The target is a bacterial carrier domain-containing protein.

Target sequence: MNLYDEIAAILQDILDIEGRDITPESYLIRELGAESIDLIELAVALNGRFGVEINDDDIFLKTLRMDMKEAHQQGVEAATFLAVRFPYLGRERLRGIVADIPGGPTLKVRDIVAYLNWQIEKNRGA

Starting binder sequence: MRERLEELVDRFSEYFPEFREYYYERMERYYRVLALAYPGGSDEEILYRIEELFYEDNFGPLQ

All structures and outcomes here are computed rather than measured, and every verdict on binding comes from a prediction of interface quality.

What happens if the binder's Tyr30, in helix 2, changes to Leu?

Result: The modelled interface deteriorates sharply, and the starting binder remains the working design. Tyr30 rests against the target's Ile37, whereas the Leu candidate finds no reliable placement. Leucine is hydrophobic too, but may lack the ring's reach and breadth.

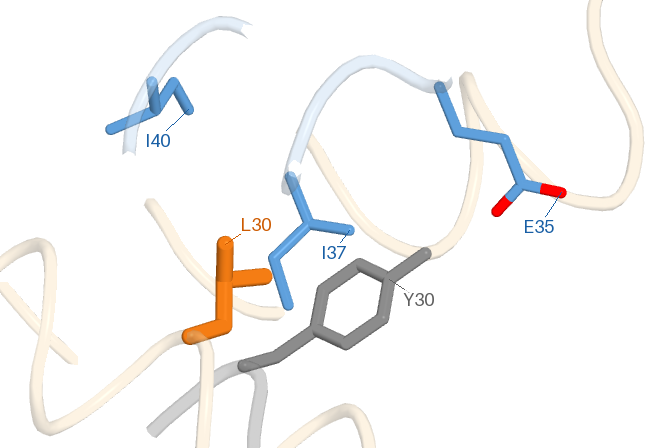
Tyr30 to Leu near the target's Glu35, Ile37 and Ile40, with the old side chain gray, the new one orange and target residues blue, as in all close-ups. These views use one predicted model apiece and draw its polar contacts as dashes; the text goes by what most predictions agree on, which may be fewer bonds.

What does Ala37 to Arg, in the same helix, do?

Result: It is predicted to improve binding and enters the working design. Alanine only grazes the target's Ile40 and Val44. Arginine lies along Ile40, Ala43 and Val44, hydrogen-bonds to the backbone of Ile54 and forms a salt bridge with Asp56. Its long stem and charged tip seem to suit a hydrophobic patch with a polar rim. The binder's Leu34 also shifts from the target's Ile37 to Ile40.

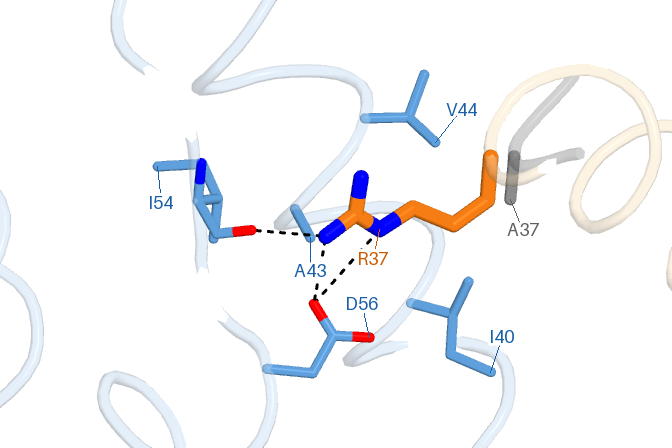
Ala37 to Arg, with the target's Ile40, Ala43, Val44, Ile54 and Asp56.

How does Tyr30 to Leu fare with Arg37 in place?

Result: It again underperforms badly in silico, so Tyr30 stays. The ring's contact with the target's Ile37 gives way to an uncertain pose, which suggests that the arginine cannot make up for it.

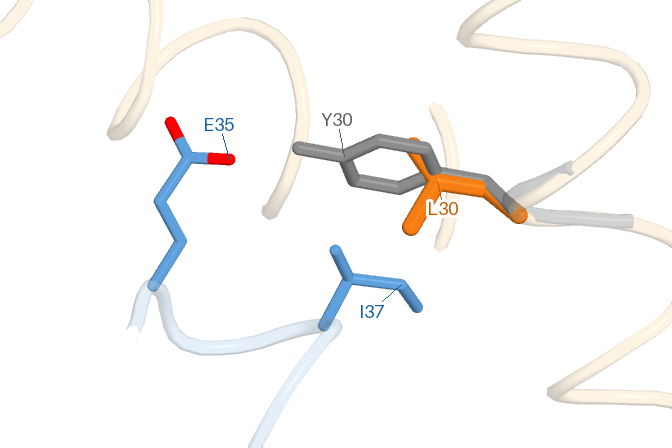
Tyr30 to Leu, overlaid on the earlier pose, near the target's Glu35 and Ile37.

What about Leu53 to Phe, in the binder's helix 3?

Result: Predicted binding is essentially unchanged, and Leu53 is retained. Leucine touches the target's Ile40, while phenylalanine touches Ser36 as well, and the binder's Leu34 moves back to the target's Ile37. A somewhat larger hydrophobic group appears to fit without adding anything useful.

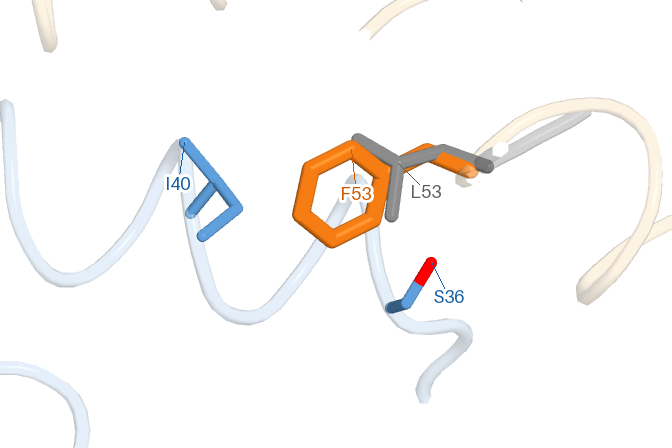
Leu53 to Phe, with the target's Ser36 and Ile40.

What if Leu34 to Tyr is paired with Arg37 to Gln in helix 2?

Result: The predicted effect is strongly negative, and neither is kept. Leu34 normally meets the target's Ile40, and Arg37 reaches across to Asp56, but this candidate has no dependable pose. Glutamine cannot form the salt bridge and tyrosine may crowd the interface, so either could be responsible.

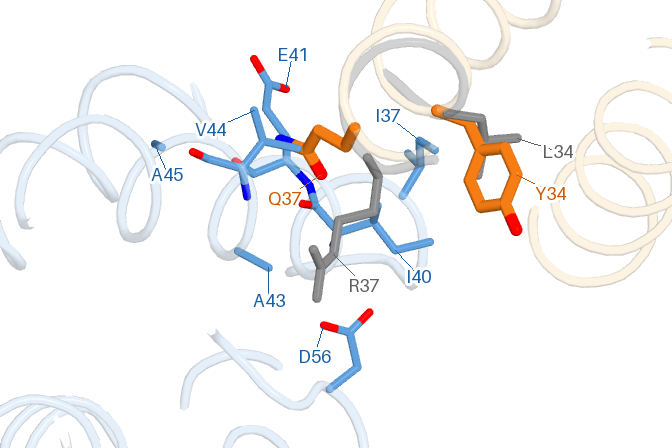
Leu34 to Tyr and Arg37 to Gln, overlaid on the earlier pose, near target residues including Ile40, Val44 and Asp56.

What comes of Asp57 to Ile in helix 3, with Gln63 to Met at the binder's tail?

Result: The pair outperforms the working design in silico and is carried forward. Asp57 hydrogen-bonds to the target's Ser36 and Ile37, but sits beside the like-charged Glu35. Isoleucine makes no lasting contact, giving up both the bonds and the repulsion. Met63 settles against the target's Ile29 and Leu39, where glutamine had no steady partner.

Elsewhere, the binder's Arg29 gains contact with the target's Ile37, and its Leu53 and Glu56 make new contacts with Ser36, while its Arg26 loses a salt bridge to Glu35. Charge relief or hydrophobic packing could explain the gain.

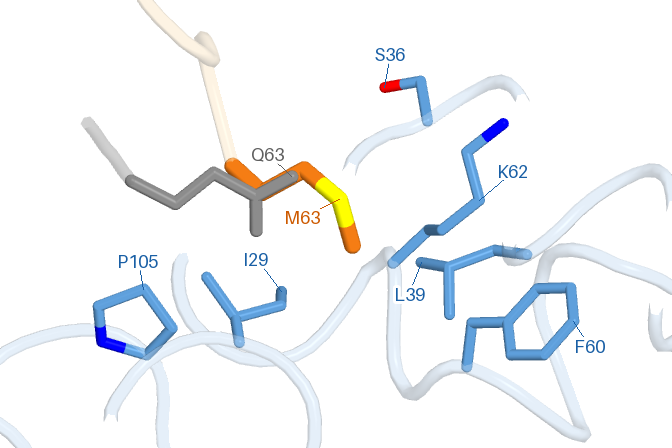
Gln63 to Met, with target residues including Ile29, Leu39 and Pro105.

How does the binder respond to Glu18 to Gly, in helix 2?

Result: It is predicted to bind more weakly, so Glu18 stays. Neither residue steadily touches the target, yet the binder's Leu53 and Glu56 lose contacts with the target's Ser36. Glycine is flexible and may loosen the helices that position them.

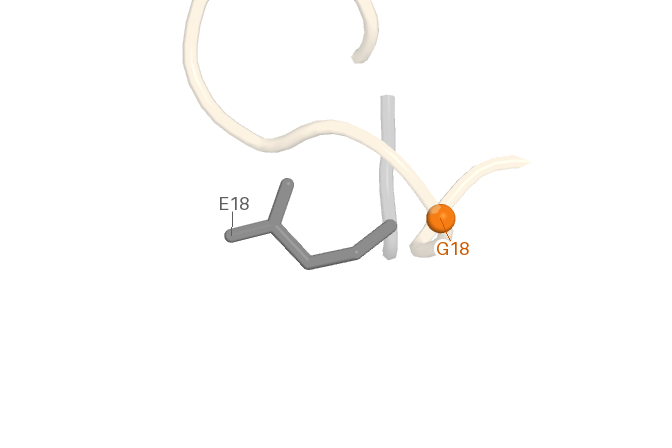
Glu18 to Gly, with no target residue close enough to show.

What follows from Arg29 to Asn and Leu36 to Tyr, both in helix 2?

Result: The modelled interface deteriorates severely, and both are dropped. Arg29 leans on the target's Ile37 and forms salt bridges with Asp38 and Glu41, while the binder's Leu36 touches Val44. The candidate cannot be placed with confidence. Short, neutral asparagine is probably a poor match for those acids, though tyrosine's bulk may also matter.

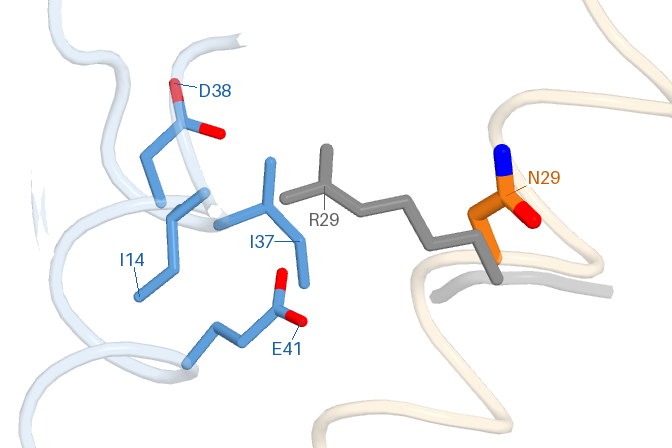
Arg29 to Asn, overlaid on the earlier pose, near the target's Ile14, Ile37, Asp38 and Glu41.

What does the combination of Arg29 to Phe and Leu53 to Trp do?

Result: It is predicted to impair binding greatly and is set aside. No convincing pose remains. Phenylalanine offers no charge to the target's Asp38 and Glu41, and tryptophan may be too large where leucine now meets the target's Ser36 and Ile37.

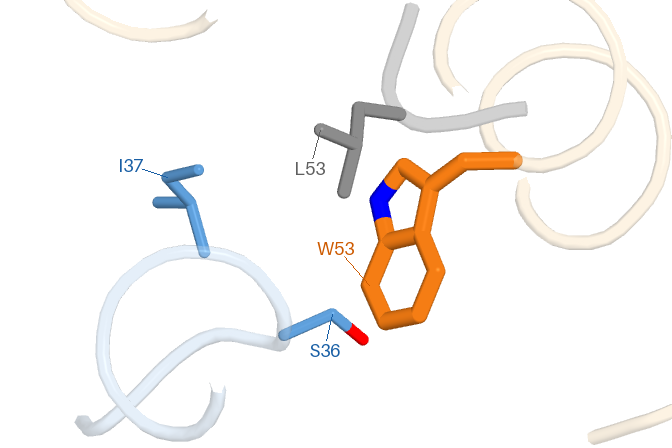
Leu53 to Trp, overlaid on the earlier pose, near the target's Ser36 and Ile37.

And Leu36 to Ser together with Leu53 to Ser?

Result: This candidate underperforms by a wide margin in silico, and both leucines stay. One covers the target's Val44 and the other its Ser36 and Ile37. With small polar serines the pose becomes unreliable, plausibly because too much hydrophobic surface is gone.

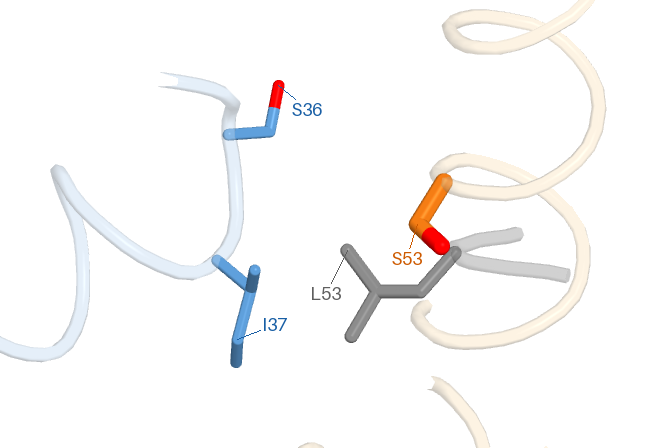
Leu53 to Ser, with the target's Ser36 and Ile37.

What happens with Leu53 to Thr alone?

Result: The predicted effect is heavily negative, leaving the working design as it is. Leucine's packing against the target's Ser36 and Ile37 gives way to no clear arrangement. Since phenylalanine was tolerated earlier, this position seems to need a sizeable hydrophobic group, and threonine is small, polar and less suited to a helix.

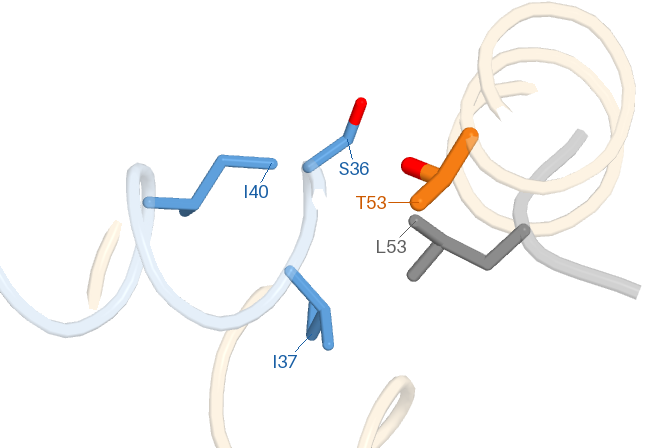
Leu53 to Thr, with the target's Ser36, Ile37 and Ile40.

What of Tyr22 to Glu in helix 2 and Glu52 to Asn in helix 3?

Result: The modelled interface improves, and both join the working design. Neither position holds a steady target contact before or after, but the binder's Arg26 recovers its salt bridge with the target's Glu35. The benefit may be indirect and cannot be assigned to either substitution.

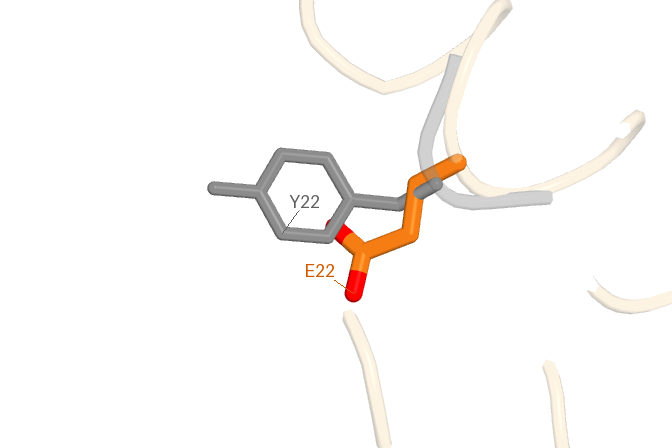
Tyr22 to Glu, with no target residue within drawing range.

How does Tyr15 to Glu, in helix 1, turn out?

Result: The candidate is predicted to bind far more weakly, so Tyr15 remains. Neither side chain engages the target, but the binder's Glu56 loses its hydrogen bonds to the target's Ser36, along with an unfavorable closeness to Glu35. The ring may support the binder's fold in a way that a charged side chain cannot.

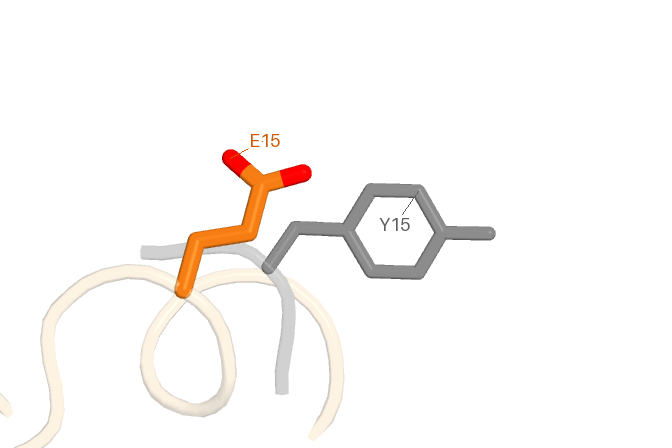
Tyr15 to Glu, with the old binder overlaid on the new pose and no target residue nearby.

What does Leu34 to Phe do in helix 2?

Result: It underperforms markedly in silico and is discarded. Both side chains touch the target's Ile40, so the contacts do not explain the drop. An aromatic ring may fit poorly here, which would also agree with the earlier candidate carrying Tyr34.

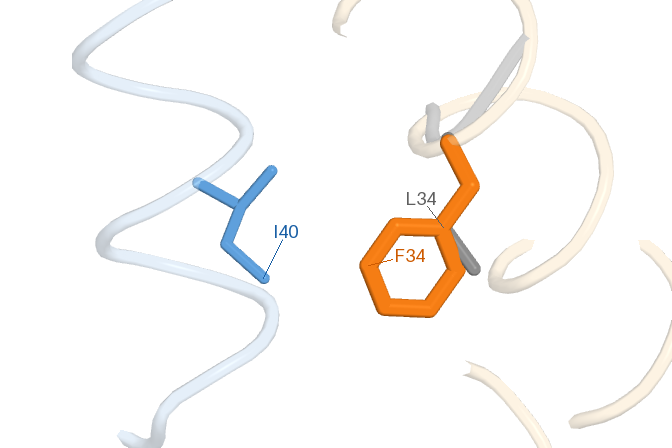
Leu34 to Phe, with the target's Ile40.

What if Phe12 to Leu in helix 1, Glu25 to Arg in helix 2 and Gly41 to Ala in a loop come together?

Result: The predicted effect is positive, and all three are adopted. None of these positions steadily touches the target, before or after. The binder's Glu56 no longer sits close to the target's Glu35, and keeps its hydrogen bond to the Ser36 side chain while losing the one to the backbone. Less repulsion near an acidic surface may help, but no single substitution can be credited.

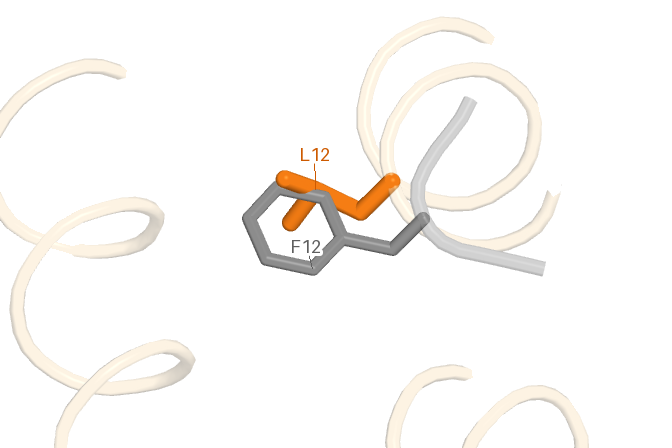
Phe12 to Leu, with no target residue near enough to draw.

How do Arg29 to Met and, in helix 3, Glu56 to Tyr fare?

Result: Together they are predicted to impair binding severely, and neither is retained. The pose is no longer well defined. Methionine resembles arginine's stem but cannot pair with the target's Asp38 and Glu41, and tyrosine may not reproduce glutamate's hydrogen bond to the target's Ser36.

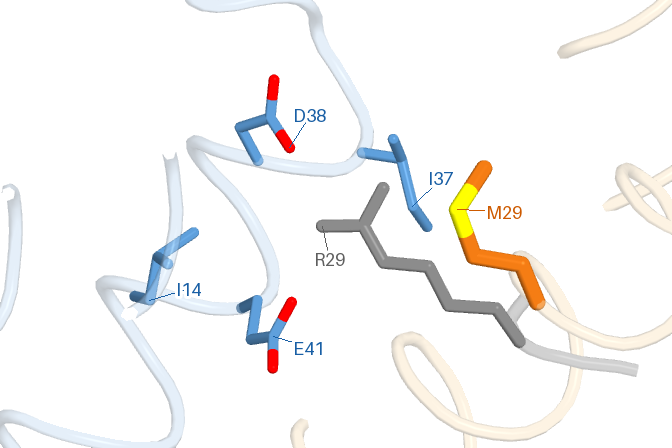
Arg29 to Met, overlaid on the earlier pose, near the target's Ile14, Ile37, Asp38 and Glu41.

What is the effect of Val33 to Pro with Leu34 to Phe, in helix 2?

Result: The modelled interface deteriorates drastically, so the pair is dropped. Val33 nestles among the target's Ile37, Ile40 and Glu41, with Leu34 also on Ile40, but the candidate has no trustworthy pose. Proline probably disturbs the helix, although Phe34 was already very unfavorable alone.

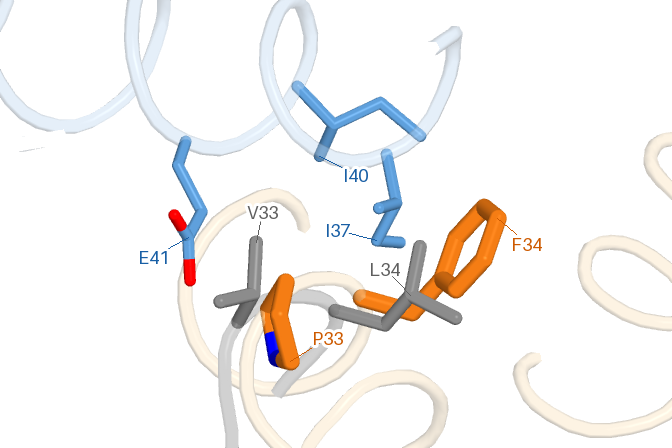
Val33 to Pro and Leu34 to Phe, with the target's Ile37, Ile40 and Glu41.

And Val33 to Phe by itself?

Result: This candidate is predicted to bind much more weakly, and Val33 stays. The model cannot settle on a placement, which suggests that the space valine fills between the target's Ile37, Ile40 and Glu41 is too tight for a ring.

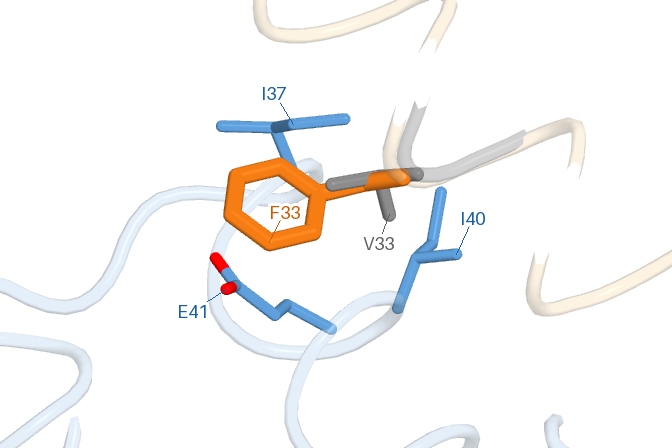
Val33 to Phe, overlaid on the earlier pose, near the target's Ile37, Ile40 and Glu41.

What happens with Arg26 to Glu, Arg29 to Ser and Arg32 to Asn, all along helix 2?

Result: The predicted effect is sharply negative, and the arginines remain. Arg26 pairs with the target's Glu35, Arg29 pairs with Asp38 and Glu41, and Arg32 just brushes Glu41. The candidate has no credible pose, probably because it strips positive charge from this face and puts an acid opposite Glu35.

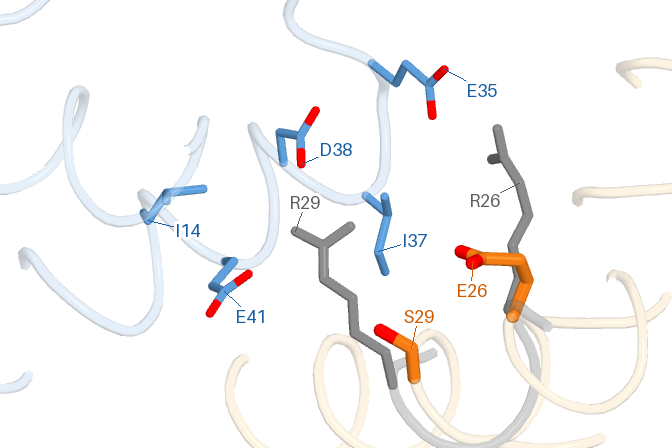
Arg26 to Glu and Arg29 to Ser, overlaid on the earlier pose, near target residues including Glu35, Asp38 and Glu41.

The best design overall carries Phe12 to Leu, Tyr22 to Glu, Glu25 to Arg, Ala37 to Arg, Gly41 to Ala, Glu52 to Asn, Asp57 to Ile and Gln63 to Met. It far outperforms the starting binder in silico, with a confidently modelled interface.

Final sequence: MRERLEELVDRLSEYFPEFREEYYRRMERYYRVLALRYPGASDEEILYRIENLFYEINFGPLM

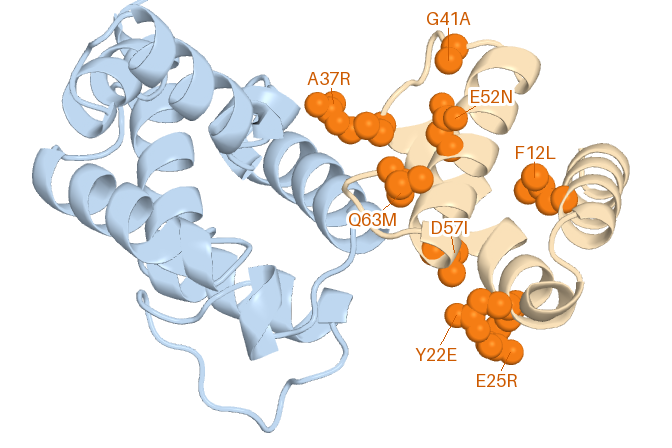
The final complex, with the target pale blue, the binder pale orange and side chains that differ from the start as orange spheres.

So what does this target want from a binder? The predictions favor hydrophobic cover for its Ile37, Ile40 and Val44, supplied mainly by the binder's helix 2. That means an aromatic ring at binder position 30, a compact valine at 33, leucines at 34 and 36, and a sizeable hydrophobic side chain such as Leu or Phe at 53. Met63 is a less certain contributor, since its contacts do not persist in the final model.

Around that patch, the predictions favor arginines facing the target's acids: binder Arg26 opposite Glu35, Arg29 opposite Asp38 and Glu41, and Arg37 reaching Asp56. The binder's Glu56 adds a hydrogen bond to the target's Ser36. Among the arginines, only Arg37 has its benefit isolated by a single substitution.

The predictions disfavor rings at binder positions 33 and 34, leucine at 30 and a small polar residue at 53. Less directly, they argue against removing the arginines or crowding acids against the target's Glu35. They also favor keeping the binder's Tyr15 and avoiding glycine at 18, even though neither position steadily touches the target.